User: The target is an acyl carrier protein from Actinomycetes: MRSEPEIREALRRWVLAKATGLEPVELTDQTPLFEERHVRSVHLPELLLLLERLRGAPIDVEDLRPGDFRDIDTLLRRFGDARGLTA
The starting binder is this nanobody: QVQLQESGGGLVQAGGSLRLSCTTSGRPSPFHTESWFRQAPGEEREFVGAIAYLSGETYYADSVKGRFTISRDNAKNTFYLQMNSLKTEDTAVYYCAARPSFEYSSSAEDYPYWGQGTQVTVSS

Modelled complex:
Amino acid sequence: MRSEPEIREALRRWVLAKATGLEPVELTDQTPLFEERHVRSVHLPELLLLLERLRGAPIDVEDLRPGDFRDIDTLLRRFGDARGLTA
Amino acid sequence: QVQLQESGGGLVQAGGSLRLSCTTSGRPSPFHTESWFRQAPGEEREFVGAIAYLSGETYYADSVKGRFTISRDNAKNTFYLQMNSLKTEDTAVYYCAARPSFEYSSSAEDYPYWGQGTQVTVSS
């Protein structure tokens, strides 16, 4: 199980790799990812696979809702704790 | 199955506004892009705009940019086409459509799900 700081850093690296013209100092955990076009809808399948790998559990795509991908803090809150998936 | 139903069409004077609604039923799919198309008499279906369900990204044909806005109310499983500054050239049957892909398409043949259409008539 990866720690929250490890998950946060992996998400940060992924965002910086996808974004065009985004400097590392400009990215915060509250920076809007889609609204500011750093990440686009075509990147969602890759982001979902990354989140599944980091959390150690599958994501049920039918449970996804708008807003789940707003920023890094939201990603961690929504997907960073897979404890409910050990049931 | 996903089913789509448009509403809100009607007769409006040029310069006026109208809002169309498209309600999805069965299963609101997080895998699809939701789009508006229109078809004038004697023409093929023309892409108007789209919204990506999960991201909220919107896309518009050049002919409607700045005048039309797409939005979504997730609690109602409904997305909207707000049409402002209407022109007689906007007269058409408007259709909502959806596809399971996260990526939108401006080609009508890429959409497996369609509503029945609602008439918008803009008079001068």
Where do they meet?

Reply: The site includes a hydrophobic patch around target L44, V61, L64, P66 and F69, and a more polar stretch where target R37, R40 and S41 lie near F34. Numbering runs sequentially along each chain, without an antibody scheme. All structures and binding effects here are computed, not measured. Each candidate mutates the parent, meaning the best nanobody so far.

User: What does R27→E/Y53→N do?

Reply: In CDR1, R27 forms a salt bridge with target E62, while Y53 in CDR2 rests on target P66. The candidate is predicted to bind far worse and has no reliable pose. Charge repulsion or loss of the ring against proline could be responsible.

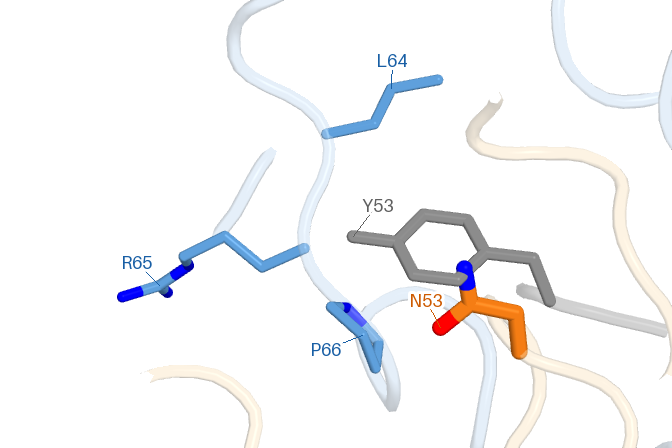
Y53→N near target L64, R65 and P66, with the old side chain gray, the new one orange and the target blue. The close-ups each come from a single predicted structure, whose polar contacts are dashed; only those that persist from model to model count as bonds in the text.

User: And L54→G/S55→V?

Reply: In CDR2, L54 sits among target L44, L64, R65 and F69, and S55 touches target F34 and hydrogen-bonds to target S41. The pair is expected to hurt greatly. No dependable complex emerges, plausibly because glycine empties the hydrophobic patch and valine lacks the hydroxyl.

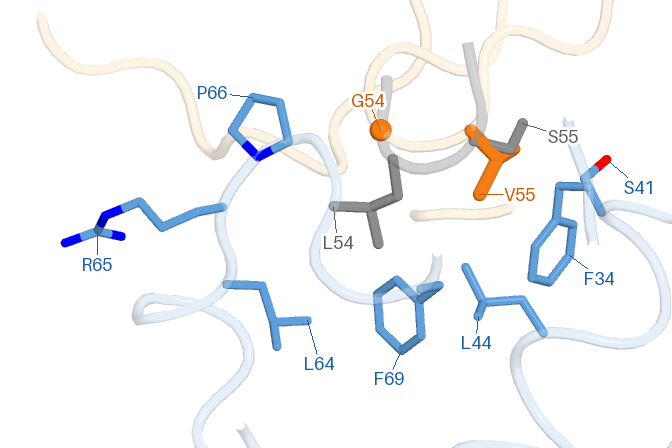
L54→G/S55→V with target F34, S41, L44, L64 and F69.

User: How about A52→V/S55→T?

Reply: A52, also in CDR2, only grazes target S41, the hydrogen-bond partner of binder S55. This candidate is predicted to bind better and becomes the parent. V52 packs against that serine, T55 keeps the contacts of S55, and the backbone of binder T58 gains a hydrogen bond to target R37. Slightly larger side chains probably fill space while preserving the hydroxyl, though neither mutation can be credited alone.

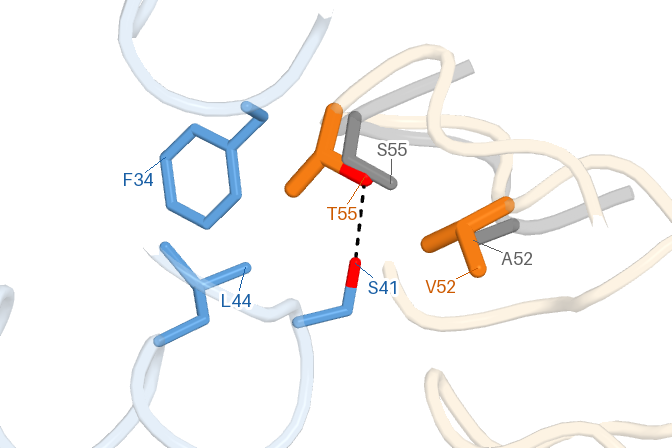
A52→V/S55→T beside target F34, S41 and L44.

User: What happens with Y53→N/F102→W?

Reply: Y53 lies against target P66, and F102 in CDR3 against target P45. The change is computed to be strongly unfavorable. N53 hardly reaches its proline, W102 meets target L44, and binder E57 loses a salt bridge to target R37. Both candidates containing N53 fare badly, suggesting the tyrosine matters, but each carries another mutation.

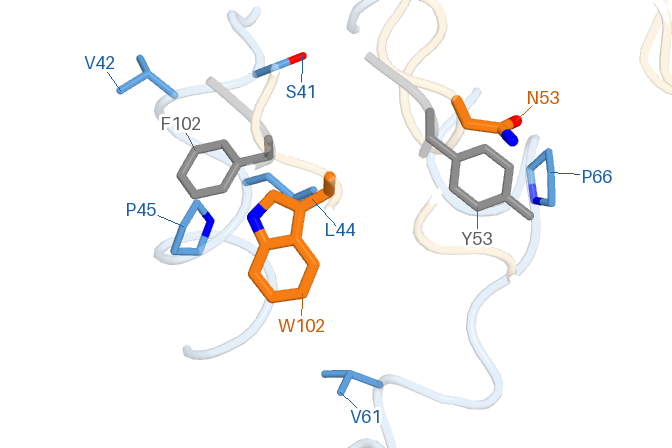
Y53→N/F102→W with target L44, P45 and P66.

User: And F31→Y/V52→K?

Reply: F31 in CDR1 contacts target L48, V61 and L64, while V52 contacts target S41. Much worse binding is predicted, with no trustworthy placement. Burying a hydroxyl among hydrophobic residues may be costly, as may crowding a long, charged lysine into valine's space.

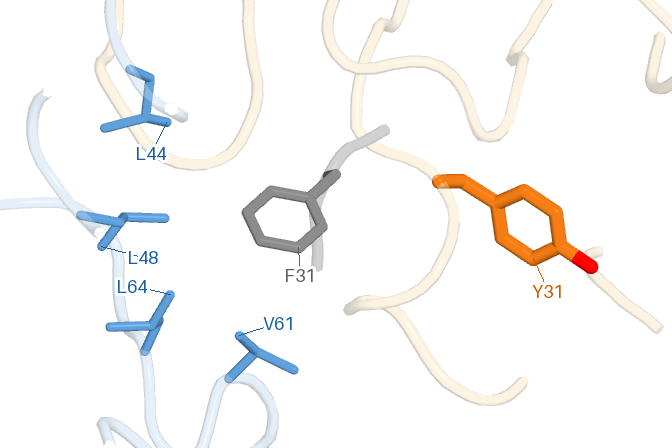
F31→Y, laid onto the parent's pose, among target L44, L48, V61 and L64.

User: What about P30→K/Y104→L?

Reply: P30 in CDR1 brushes target V61 and E62, and Y104 in CDR3 has no lasting contact. The pair is expected to help and is carried forward. K30 packs against target E62 and hydrogen-bonds to the backbone of target E62 and L64, while L104 just reaches target R37. Binder F31 adds contact with target L44, and binder E57 with target F34 and R37. The new hydrogen bonds are a plausible cause, though leucine may contribute.

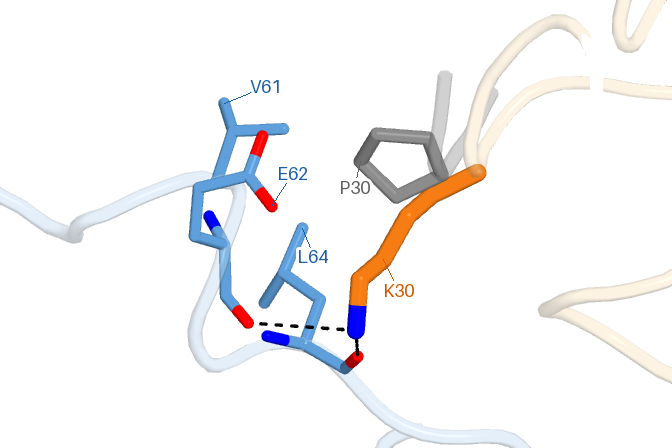
P30→K beside target V61, E62 and L64.

User: What does V52→A/L104→Y give?

Reply: This restores two starting residues, where V52 presses on target S41 and L104 skims target R37. It is computed to be unfavorable. Alanine scarcely meets the serine, tyrosine holds no contact, and binder F31 loses target L44. At least one of the replaced residues therefore seems useful.

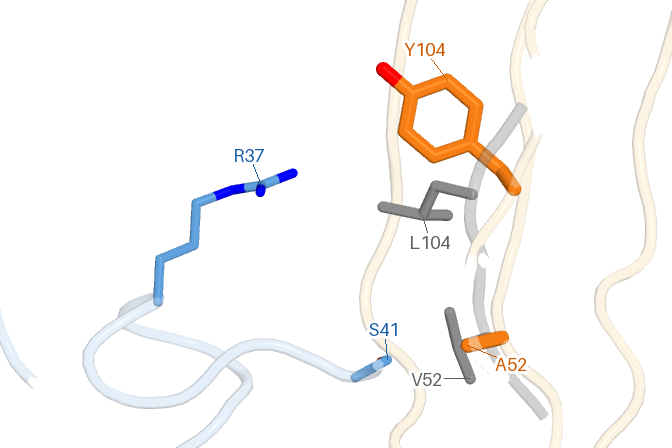
V52→A/L104→Y with target R37 and S41.

User: And E57→Y alone?

Reply: E57 in CDR2 lies against target F34, R37 and R40, forms a salt bridge with that R37, and hydrogen-bonds to the backbone and side chain of target S41. The mutation is expected to hurt badly. Tyrosine packs along target F34, E35 and R37, but the salt bridge and hydrogen bonds vanish. Ring packing apparently cannot replace the carboxylate.

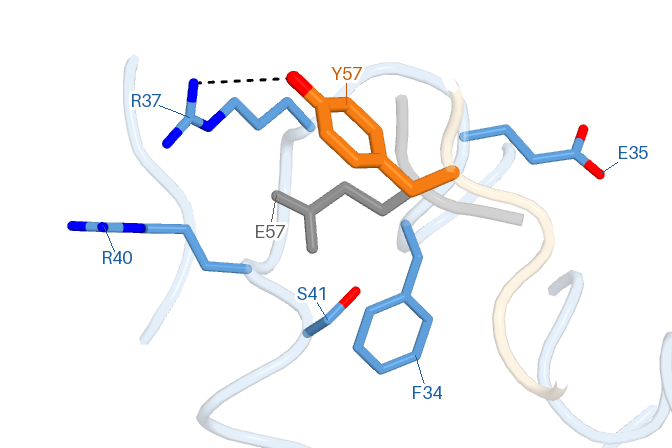
E57→Y among target F34, E35, R37, R40 and S41.

User: How does F31→Y/L54→G fare?

Reply: In this parent, F31 touches target L44 and V61, and L54 touches target L64, R65, P66 and F69. The candidate is predicted to bind far worse, without a settled pose. Both mutations probably weaken the hydrophobic contact, although their shares cannot be separated.

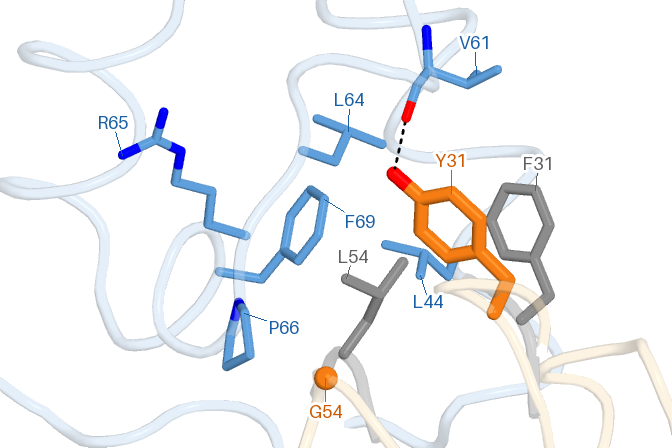
F31→Y/L54→G with target L44, V61, L64, P66 and F69.

User: What about L104→W?

Reply: L104 makes only glancing contact with target R37. Tryptophan is expected to hurt. It finds no stable partner, and binder K30 loses its hydrogen bond to the target E62 backbone. Binder L54 and E57 also lose packing with target P66 and F34, respectively. A bulky ring here may disturb the interface indirectly.

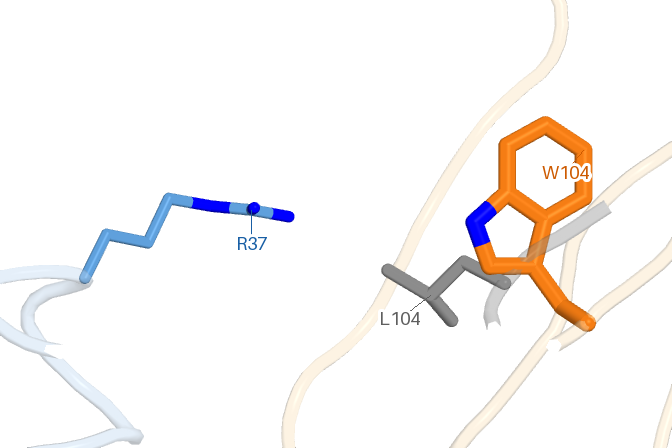
L104→W near target R37.

User: And T55→R/E57→S?

Reply: Both parent residues touch target F34 and hydrogen-bond to target S41, and E57 pairs with target R37. The combination is computed to be highly unfavorable, leaving the pose uncertain. It likely dismantles that polar network while bringing positive charge near the target's arginines.

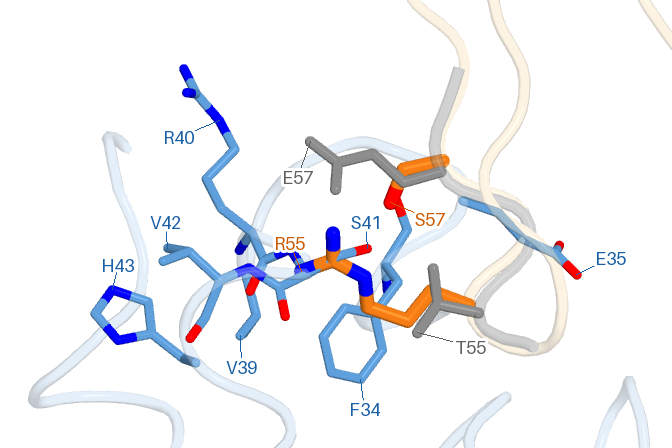
T55→R/E57→S, laid onto the parent's pose, near target F34, R40 and S41.

User: What comes of G56→I/L104→F?

Reply: G56 in CDR2 lightly touches target E35, as L104 does target R37. Predicted binding is worse. I56 reaches target P66, while F104 has no consistent contact. Hydrogen bonds appear from binder L54 to target G67 and from binder F102 to target S41, but binder T55 loses its bond to that serine, and binder F31 and L54 lose some packing. The rearrangement seems to cost more than it gains.

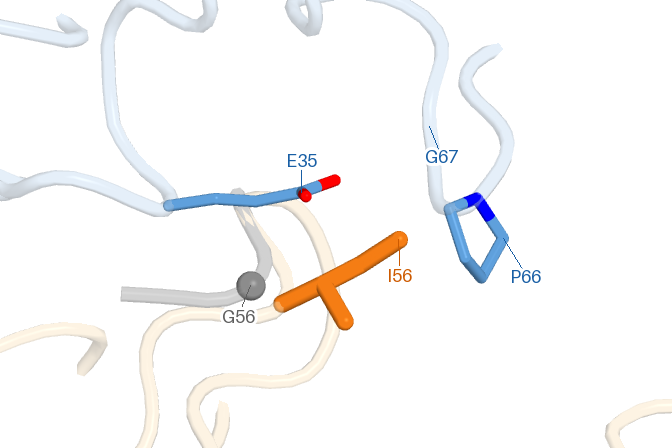
G56→I with target E35, P66 and G67.

User: And G56→S?

Reply: This replaces the same glycine, barely within reach of target E35. It is computed to be roughly neutral, so the parent stays. Serine packs against that glutamate, suggesting a small side chain fits but adds little.

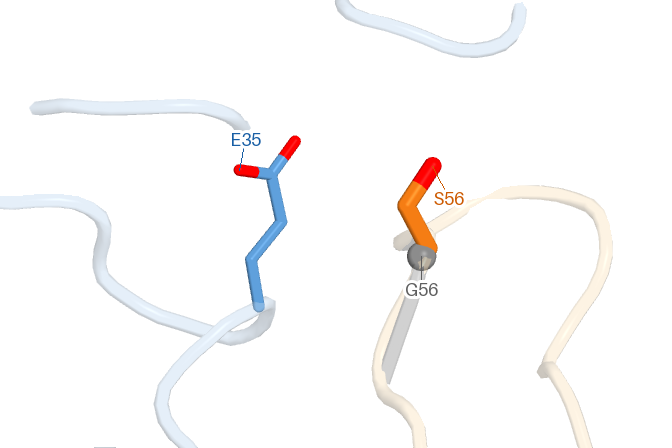
G56→S beside target E35.

User: What about L54→A/Y59→W?

Reply: L54 nestles against target L64, R65, P66 and F69, and Y59 in CDR2 leans on target R37. The pair is expected to hurt severely. A54 only brushes target L44, G67 and F69, and W59 largely loses the arginine. Alanine is probably too short, consistent with the glycine candidates, though position 54 never changes alone.

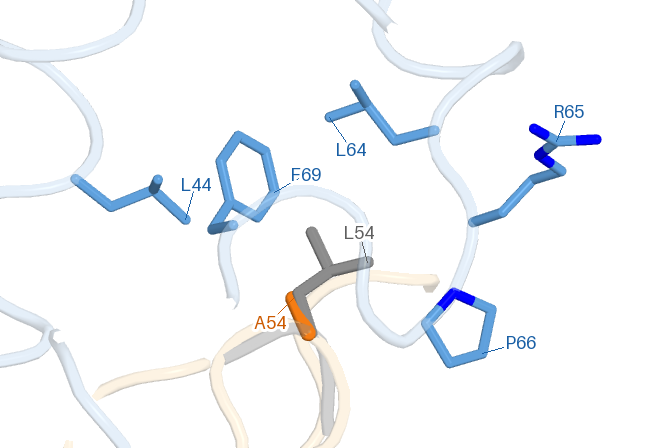
L54→A among target L44, L64, R65, P66 and F69.

User: And E57→L/Y59→R?

Reply: Both parent residues contact target R37, with E57 also bonding to target S41. This candidate is predicted to bind much worse and cannot be placed reliably. Leucine cannot make glutamate's polar bonds, and the new arginine may repel target R37.

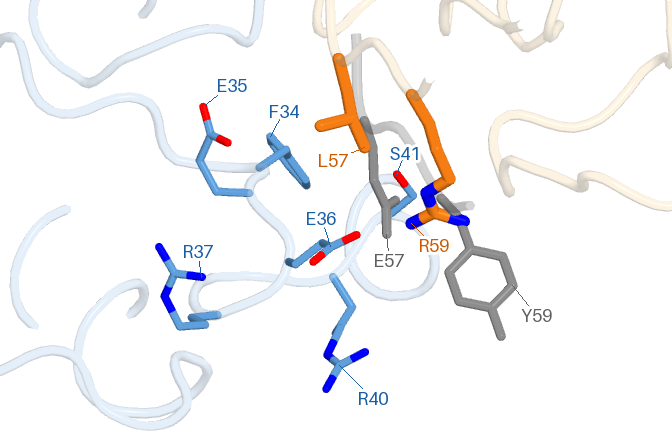
E57→L/Y59→R with target F34, R37, R40 and S41.

User: What does E103→V do?

Reply: E103 in CDR3 only grazes target V42. The mutation is computed to be very unfavorable, even though valine packs against that residue. The contacts do not explain this result.

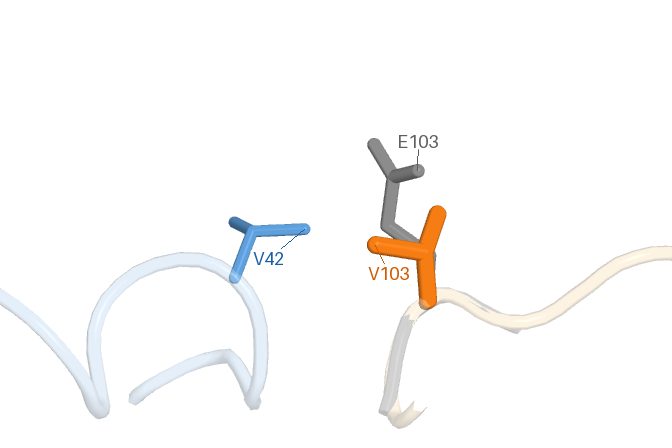
E103→V beside target V42.

User: And F102→V?

Reply: In this parent, F102 rests against target S41, V42 and P45. Valine is expected to help and is kept. Of those contacts, it retains only target S41, so added packing is not the explanation. Perhaps a smaller side chain lets CDR3 settle more comfortably.

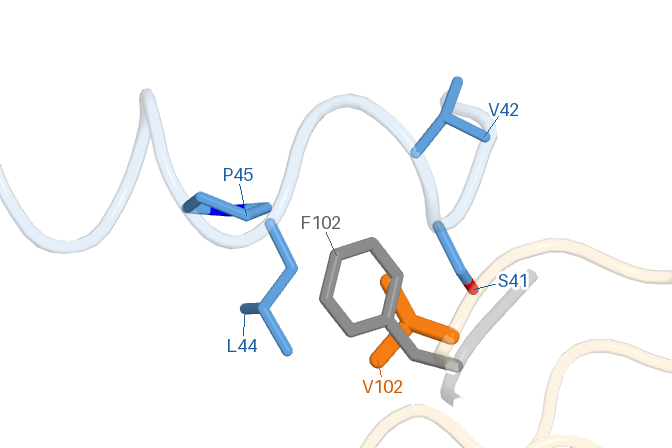
F102→V with target S41, V42, L44 and P45.

User: Which design is best overall?

Reply: The one carrying P30→K/A52→V/S55→T/F102→V/Y104→L, predicted to bind far better than the start: QVQLQESGGGLVQAGGSLRLSCTTSGRPSKFHTESWFRQAPGEEREFVGAIVYLTGETYYADSVKGRFTISRDNAKNTFYLQMNSLKTEDTAVYYCAARPSVELSSSAEDYPYWGQGTQVTVSS

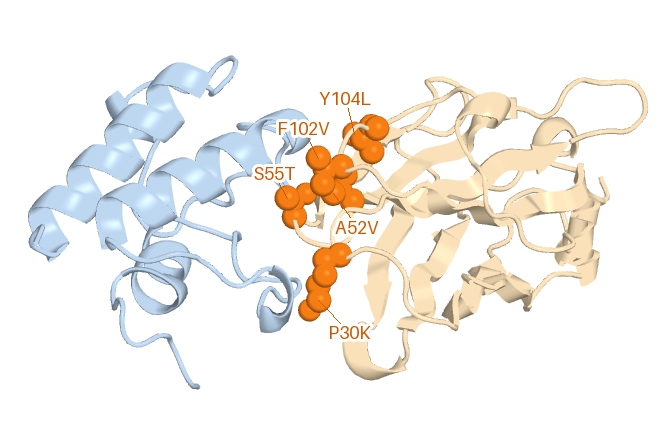
The whole final complex, with the target pale blue, the binder pale orange and side chains that differ from the start as orange spheres.

User: What does this target want from a binder?

Reply: The predictions favor substantial hydrophobic side chains, binder F31 and L54, on the patch around target L44 and L64, with binder Y53 against target P66. On the polar side, they favor a carboxylate at binder 57 for target R37 and S41, supported by a small hydroxyl residue at 55, valine at 52 and tyrosine at 59. Lysine at binder 30 supplies hydrogen bonds to the target backbone. In CDR3, they prefer valine to phenylalanine at 102, glutamate to valine at 103, and leucine to aromatic rings at 104.

They argue against replacing binder E57 and, less certainly because the mutations come in pairs, against shrinking binder L54, making binder F31 or Y53 more polar, or putting positive charge at binder 52, 55 or 59. Extra contact alone is no guarantee of better predicted binding.